A binder for this site on the conserved prokaryal protein from Sulfolobus acidocaldarius has to cover greasy and charged surfaces together. Leucines, a proline and aromatic rings lie among lysines, arginines, glutamates and exposed loop backbone, so burying the nonpolar groups risks stranding polar ones. The complexes described here are models, and every binding outcome is predicted from them rather than measured.

Target sequence: MAQLEAKEIEILRLLSTLYKQLHKEATRELGNELLPLDVGILNAISKGVNSPVKLAHTFGVSKSAITYAVDRLERRGYVLRVRSERDRRAITLQITDQGKQLLKRIEELYVTLVRRKLSVLSEEELNTLLSISTKLVERNKLTPVED

Starting binder, a 65-residue minibinder: MTLKERIQKELSEKNEAADKKVAEQEKIIRENYGDEEAFKRIDKLKMDVYYDLQIEQIVFFLLFN

Folding the sequences together gives this model.
């Protein structure tokens, strides 16, 4: 039990390290100091998850964490706060053209950086990683809206 | 307690500690600097304190949801 738990925790730590490396390199290339949640929220808003409540649920974080990220995104010109016409107490979030351009540039950088990261793998290792990753994705049949 | 619940608890505790640290340092910064300089320092403080924690939160959410 402790041995199995240690492996799962180590995998979580290693994946977090890889994601941190990817995010840091991408944002450094852009000359932008964005927090990881800033990028995730901006991406979610671009795909129609446009309320603070929905964002908090999507990412499993507090509403105050969402507020801090939205404040940063708005100050940088990537997001606008708009009061909902259906419910005047509700705020909806809109991505700006600058925000869309940022996401497109980040996505392009991610592709390049992921390719570089994977280049250290043999063909056999790459096939194994693909097989494992496919298994993990198929257990979660919720596909992000990417097309 | 499941592994998911243990990690959620650890992340919650780290967030509370980070929030407390930021609040304490934010107060000191505002007492010692003018508005514009204080803002820059607080923004950097939040970057330094929250960055790794947010990485962990996002990866945890993706793996367990």
């Amino acid at each position: 039990m402790a041995q199995l738990e240690a492996k799962e925790i180590e995998i979580l730590r290693l994946l977090s390290t890889l994601y941190k490396q990817l995010h840091k390199e991408a944002t450094r290339e852009l000359g932008n100091e964005l927090l990881p949640l800033d990028v995730g929220i901006l991406n979610a808003i671009s795909k129609g998850v446009n309320s603070p409540v929905k964002l908090a649920h999507t990412f499993g974080v507090s509403k105050s964490a969402i507020t801090y990220a939205v404040d940063r995104l708005e100050r940088r010109g990537y997001v606008l706060r708009v009061r909902s016409e259906r419910d005047r107490r509700a705020i909806t979030l809109q991505i700006t053209d600058q925000g869309k351009q940022l996401l497109k540039r980040i996505e392009e950088l991610y592709v390049t950086l992921v390719r570089r990261k994977l280049s250290v793998l043999s063909e056999e290792e790459l096939n194994t990683l693909l097989s494992i990753s496919t298994k993990l994705v198929e257990r979660n049949k919720l596909t992000p809206v990417e097309d | 307690m499941t592994l998911k619940e243990r990690i959620q608890k650890e992340l919650s505790e780290k967030n509370e500690a980070a929030d407390k640290k930021v609040a304490e340092q934010e107060k000191i910064i505002r007492e010692n600097y003018g508005d514009e300089e204080a803002f820059k320092r607080i923004d950097k403080l939040k970057m330094d304190v929250y960055y790794d924690l947010q990485i962990e939160q996002i990866v945890f959410f993706l793996l367990f949801n």

Binder L3, R6 and I7, in the first helix, meet the target between E5 and L12. The second helix makes most of the contacts and holds all the other substituted positions. Each round modifies the best design so far and is compared with it.

Round 1 combines D43E, I55K and F61L. Binder D43 forms salt bridges with target R72 and R76, I55 nestles among target S16, Y19, K20 and P36, and F61 covers target T58, F59 and G60. Predicted affinity decreases, and no reliable binding geometry emerges. A lysine beside target K20 could be repelled, though the three changes cannot be separated.

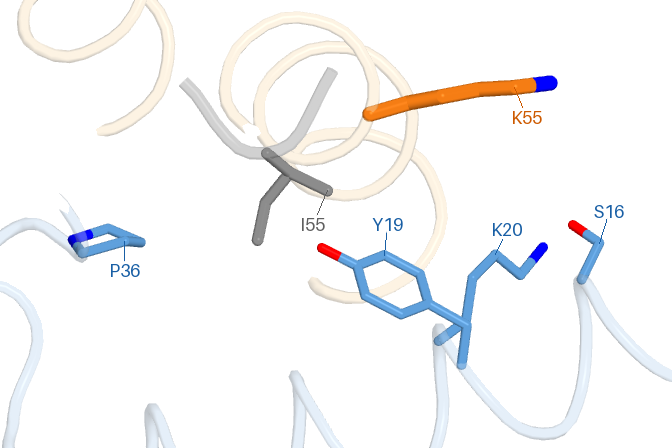
I55K near target S16, Y19, K20 and P36, with the old side chain gray, the new one orange and target residues blue. Dashes in these pictures mark polar contacts in a single prediction; the discussion ignores those that don't recur across predictions.

Round 2 tries F61W alone, enlarging the ring that lies over target T58, F59 and G60. Predicted affinity is about the same, so phenylalanine stays. Tryptophan keeps F59 and G60 but leaves T58, and its extra surface apparently finds no use.

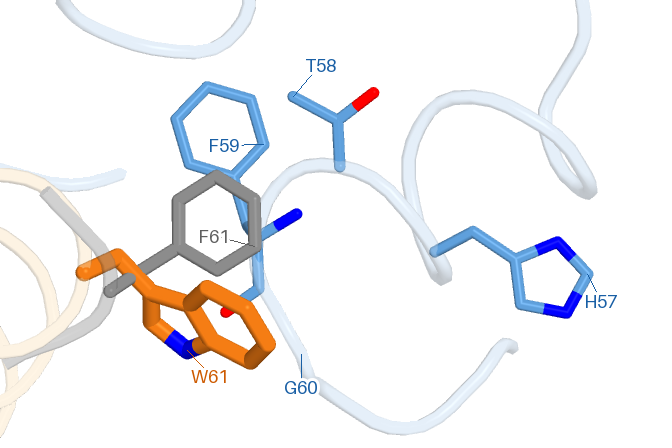
F61W beside target T58, F59 and G60.

In round 3, K46Q replaces a lysine that only grazes target L35 and Y68. The substitution is expected to enhance affinity and is carried forward. Glutamine is just as lightly engaged, now also brushing target R72, so the benefit may come from removing a positive charge near that arginine.

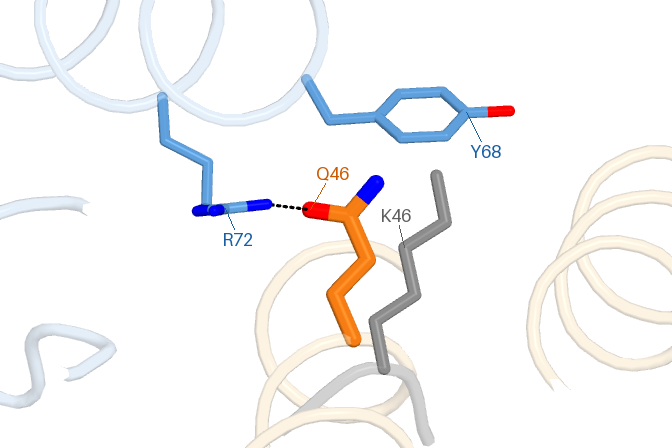
K46Q with target Y68 and R72.

Round 4 pairs L3A with Y51K. Binder L3 rests against target E5, E8 and I9, while Y51 lies along target K20, H23, L35 and P36 and hydrogen bonds to the K24 backbone. The pair is predicted to weaken binding, and the binder's placement becomes uncertain. Lost nonpolar surface at either position could be responsible, as could a new positive charge near target lysines.

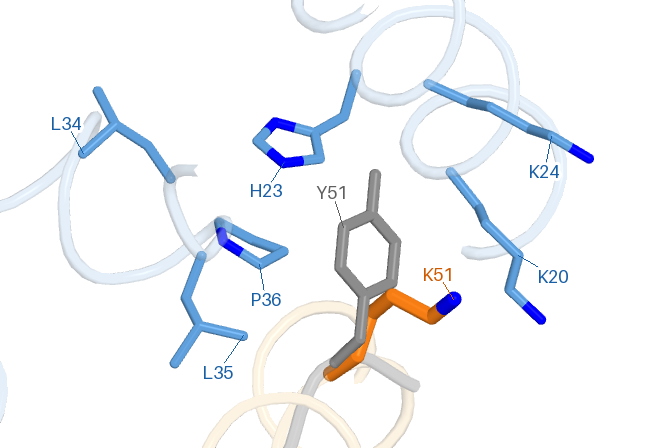
Y51K among target K20, H23, K24, L35 and P36.

Round 5 makes Q46R and F60Y, where the glutamine skims target L35, Y68 and R72 and the phenylalanine contacts target L12. This design is inferior by the score. Arginine settles against Y68, but tyrosine hardly reaches L12, and binder Y50 loses target L35. A cost for restoring positive charge would agree with round 3, although the loosened hydrophobic contacts are also plausible causes.

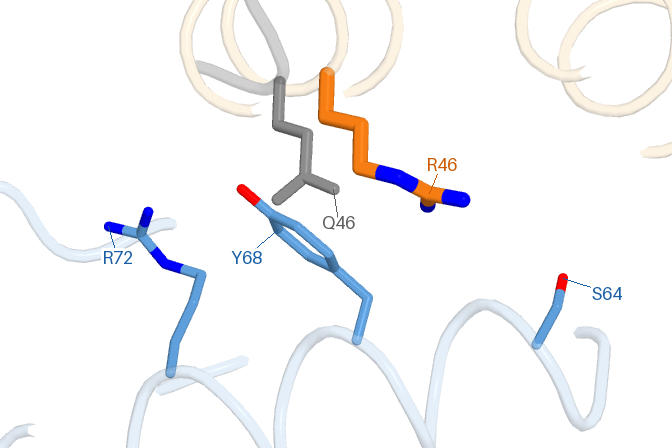
Q46R near target S64, Y68 and R72.

Round 6 introduces Y51Q and F64W. The tyrosine spans target K20, H23, L35, P36 and the K24 backbone, whereas F64 has no consistent partner. Together they are expected to reduce affinity. Glutamine retains only L35, and tryptophan picks up target E8, which probably cannot make up for the broad coverage of the tyrosine ring.

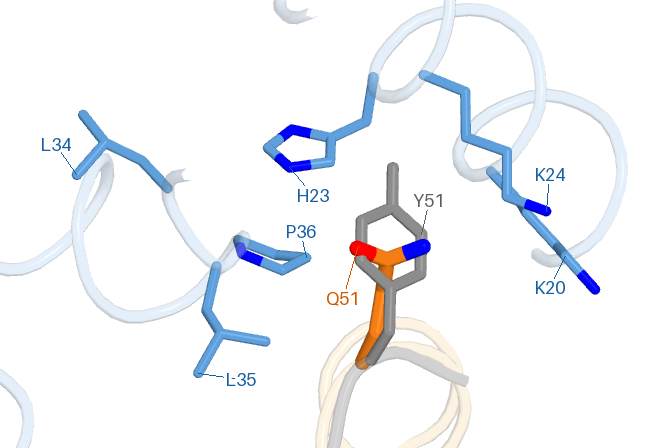
Y51Q with target K20, H23, K24, L35 and P36.

Round 7 brings R6K, at a salt bridge to target E5, and F61R, over target T58, F59 and G60. Predicted binding is essentially unchanged, and neither is adopted. Lysine preserves the bridge, and arginine touches F59 while hydrogen bonding to the T58 backbone. The backbone of binder N65 also gains a hydrogen bond to target R139, so polar contacts may be offsetting the lost ring.

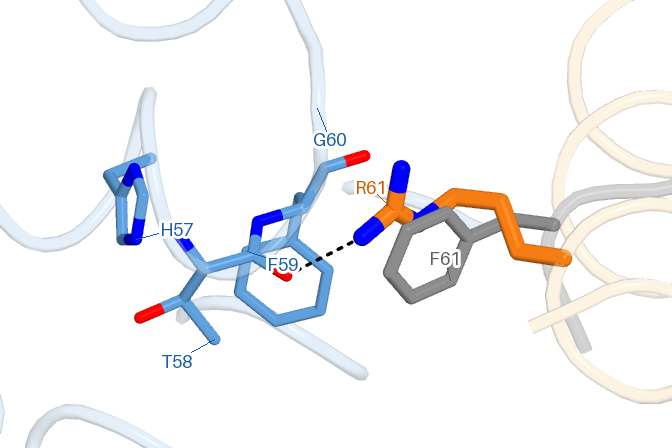
F61R alongside target T58, F59 and G60.

In round 8, L3N alters the leucine against target E5, E8 and I9, and D52A removes the carboxylate paired with target K20. Predicted affinity decreases sharply, leaving no dependable model of the complex. A hydrophobic contact and a charge pair are both at stake, and either loss could dominate.

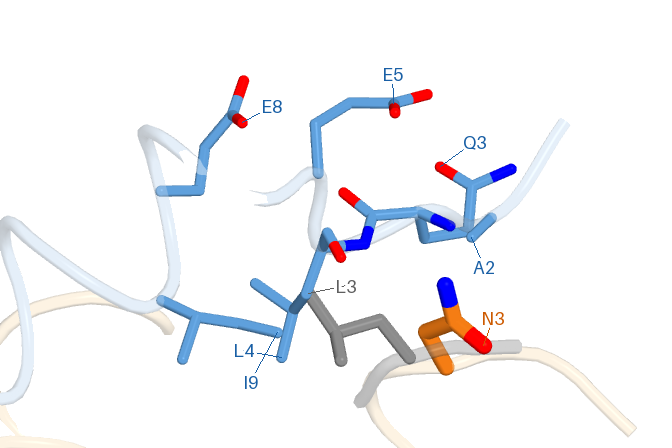
L3N near target E5, E8 and I9.

Round 9 tests I58M and F61M. The isoleucine contacts target Y19 and P36, and the phenylalanine covers target T58, F59 and G60. The pair is predicted to strengthen binding greatly, and both join Q46 in the best design so far. M58 keeps its predecessor's partners and extends to F59, M61 holds F59 and G60, and binder Q57 gains a hydrogen bond to the F59 backbone. Flexible, unbranched side chains may let the helix fit this loop more closely, but neither methionine can be credited alone.

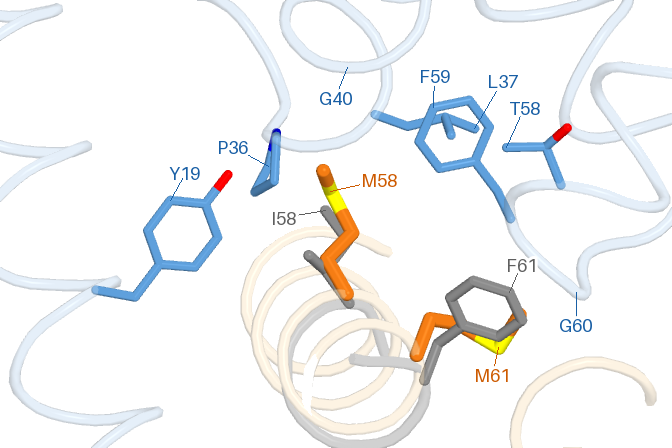
I58M and F61M with target Y19, P36, F59 and G60.

Round 10 combines R6K, opposite target E5, with I55T, amid target S16, Y19, K20 and P36. Affinity is expected to fall. The salt bridge survives, but threonine keeps only Y19 and K20, and binder M58 also loses P36. Since R6K featured in the neutral round 7, the smaller, more polar residue at 55 is the likelier cause.

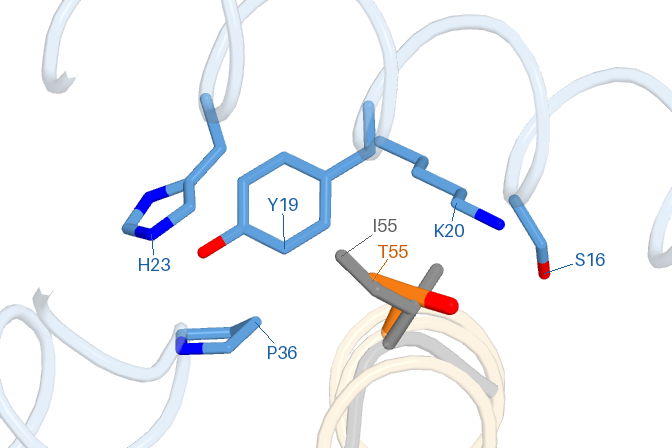
I55T among target S16, Y19, K20 and P36.

Round 11 makes the single substitution Q54E. The glutamine lies against target L35, P36 and L37 and hydrogen bonds to the L37 backbone. The result is far inferior by the score. Glutamate keeps all these contacts, so they do not explain the drop. One possibility is that a charge is much costlier than a neutral amide to strip of water against this nonpolar patch.

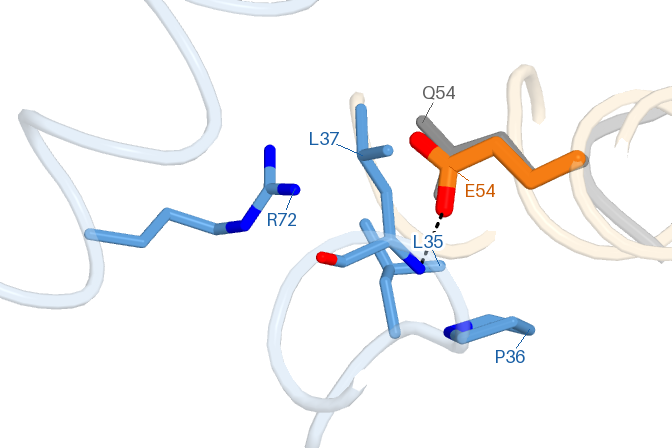
Q54E against target L35, P36 and L37.

Round 12 applies Y50S and M61A to residues that contact target L35 and Y68, and target F59 and G60, respectively. Predicted affinity decreases. Serine scarcely reaches L35, alanine has no lasting contact, and binder Q57 loses both target V61 and a hydrogen bond to the G60 backbone. Both replacements are probably too short to cover these surfaces.

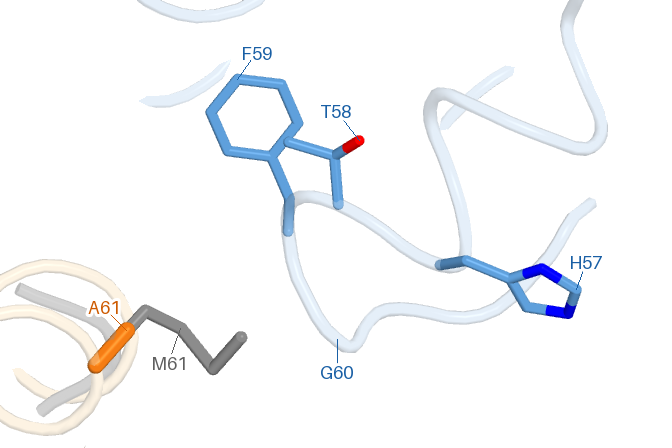
M61A beside target T58, F59 and G60.

Round 13 places I55W in the space bounded by target S16, Y19, K20 and P36. It is predicted to weaken binding severely, and the binder no longer docks convincingly. The indole is probably too bulky. Read with the lysine and threonine variants, this suggests a pocket suited to a medium-sized hydrophobic group.

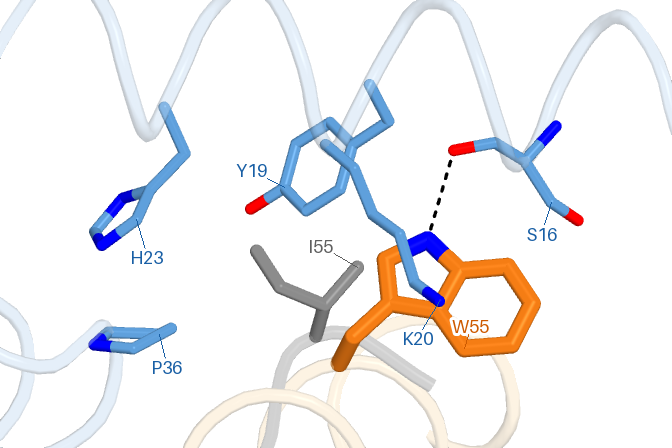
I55W with target S16, Y19, K20 and P36.

Round 14 joins F39L, which replaces a ring lying on target R75, with D43S, which replaces an aspartate now bridging target R75 and R76. The combination is expected to reduce affinity. Leucine still contacts R75, while serine finds no stable partner, pointing to the lost charge pairing as the more probable cause.

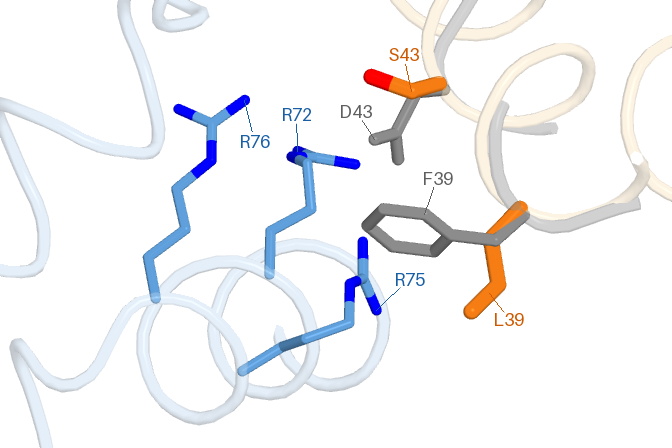
D43S and F39L facing target R72, R75 and R76.

Round 15 makes I7V and Q54M. The isoleucine touches target L12, and the glutamine sits on target L35, P36 and L37, hydrogen bonded to the L37 backbone. Predicted affinity drops steeply, with no trustworthy bound arrangement. Methionine's side chain cannot supply the amide's hydrogen bond, which suggests that being uncharged is insufficient at 54, though the shorter valine may contribute.

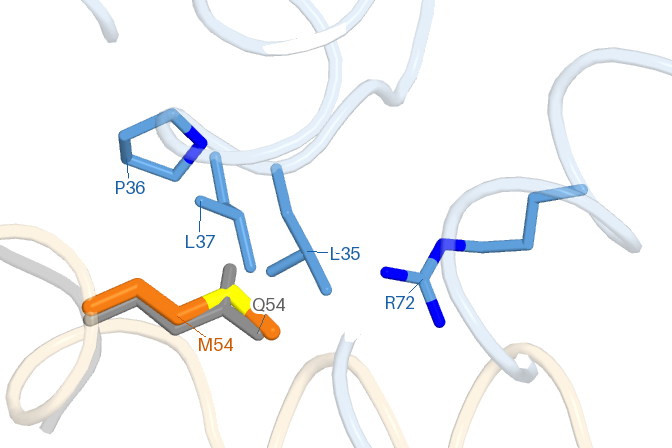
Q54M near target L35, P36 and L37.

Round 16 comprises F39N, E56Q and L62A. Binder F39 rests on target R75, while E56 and L62 make only glancing contact with target S16 and N140, respectively. The design is superior by the score, and all three are kept. Asparagine still meets R75, glutamine still skims S16, and alanine has no regular partner. These contacts offer no clear reason for the gain, and no substitution is isolated.

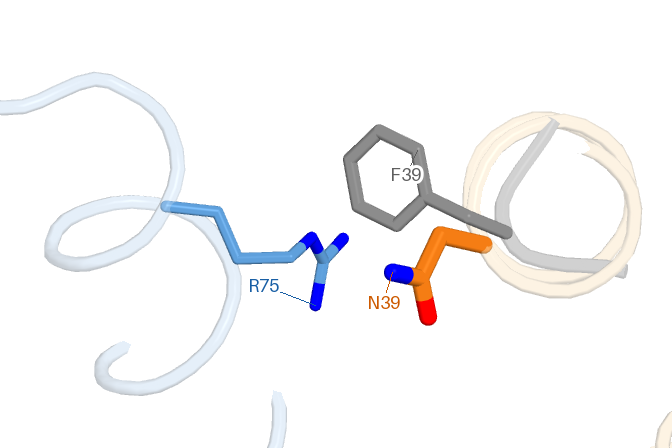
F39N next to target R75.

Round 17 tries I7L, against target L12, and Q56N, at the fringe of target S16. Expected affinity hardly moves, and the best design so far stands. Leucine maintains the L12 contact and asparagine hydrogen bonds to S16, a bond that may merely replace one with water.

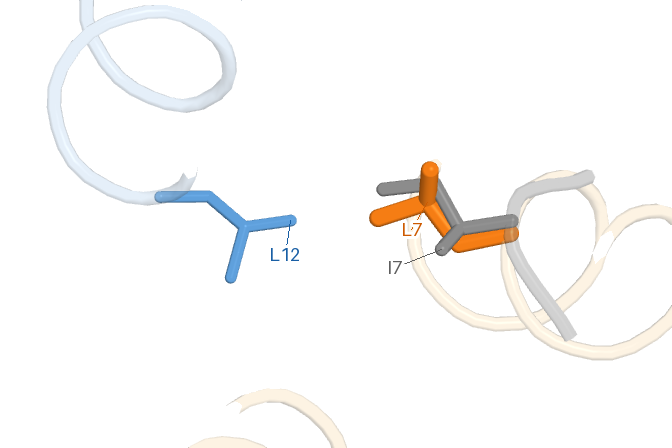
I7L against target L12.

Round 18 pairs M47N with M61R. Binder M47 lies across target E33, L34 and L35, and M61 across target F59 and G60. A large decrease in affinity is predicted. Asparagine hydrogen bonds to E33 and keeps L35 but loses L34, while arginine touches F59 and bonds to the T58 backbone. Binder Y51 gains hydrogen bonds to target H23 and the K24 backbone, and binder Q57 loses target V61. The new polar contacts seem not to repay the lost nonpolar ones. Arginine at 61 was tolerated in round 7, but in a different background, so either substitution could be responsible.

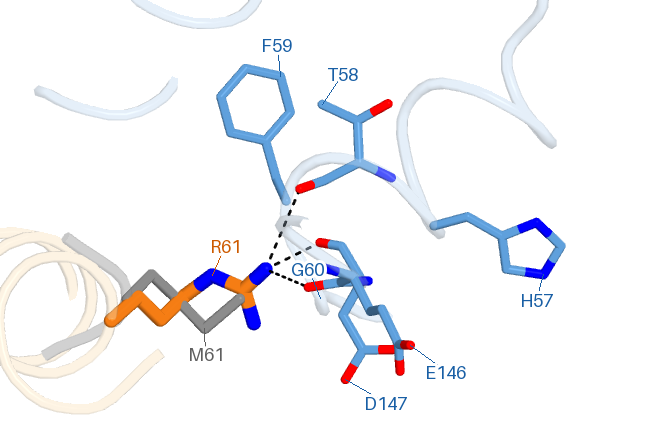
M61R near target T58, F59 and G60.

The best design overall comes from round 16 and carries F39N, K46Q, E56Q, I58M, F61M and L62A. Its interface is modeled with confidence, and its predicted affinity is far higher than that of the starting binder.

Final binder: MTLKERIQKELSEKNEAADKKVAEQEKIIRENYGDEEANKRIDKLQMDVYYDLQIQQMVFMALFN

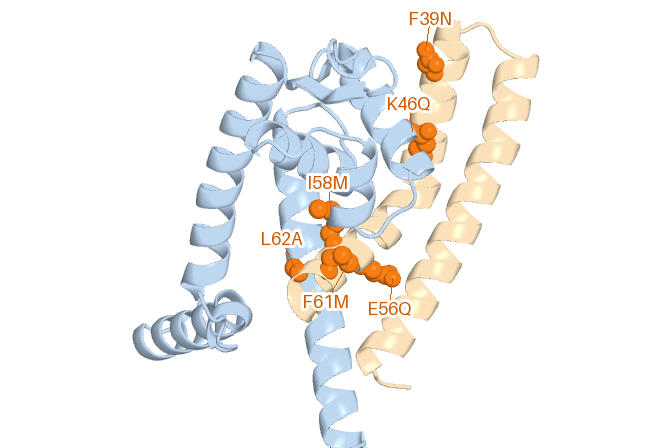
The final complex, with the target pale blue, the binder pale orange and side chains that differ from the start as orange spheres.

For this target, the predictions favor a closely fitted, mostly nonpolar face on the second helix. Binder position 55 suits isoleucine, and methionines at 58 and 61 work together around target Y19, P36 and F59. Position 54 favors glutamine, a neutral amide bonded to the target L37 backbone, while binder Q57 engages the backbone of target F59 and G60. Binder M47, Y50 and Y51 cover the surface around target L35, and L3 and I7 supply nonpolar contacts near target I9 and L12, although these positions were changed only alongside others. Binder V59 and L63, also near target L12, remain untested.

Around that core, the models favor keeping binder D43 opposite the target's arginines, D52 opposite target K20 and a positive residue at 6 opposite target E5, with a neutral residue at 46. Binder positions 39, 56 and 62 appear more forgiving. The clearest things to avoid are a negative charge at 54 and a bulky ring at 55. With less certainty, the predictions also discourage shrinking the nonpolar contact residues or trading them for polar ones just to add hydrogen bonds.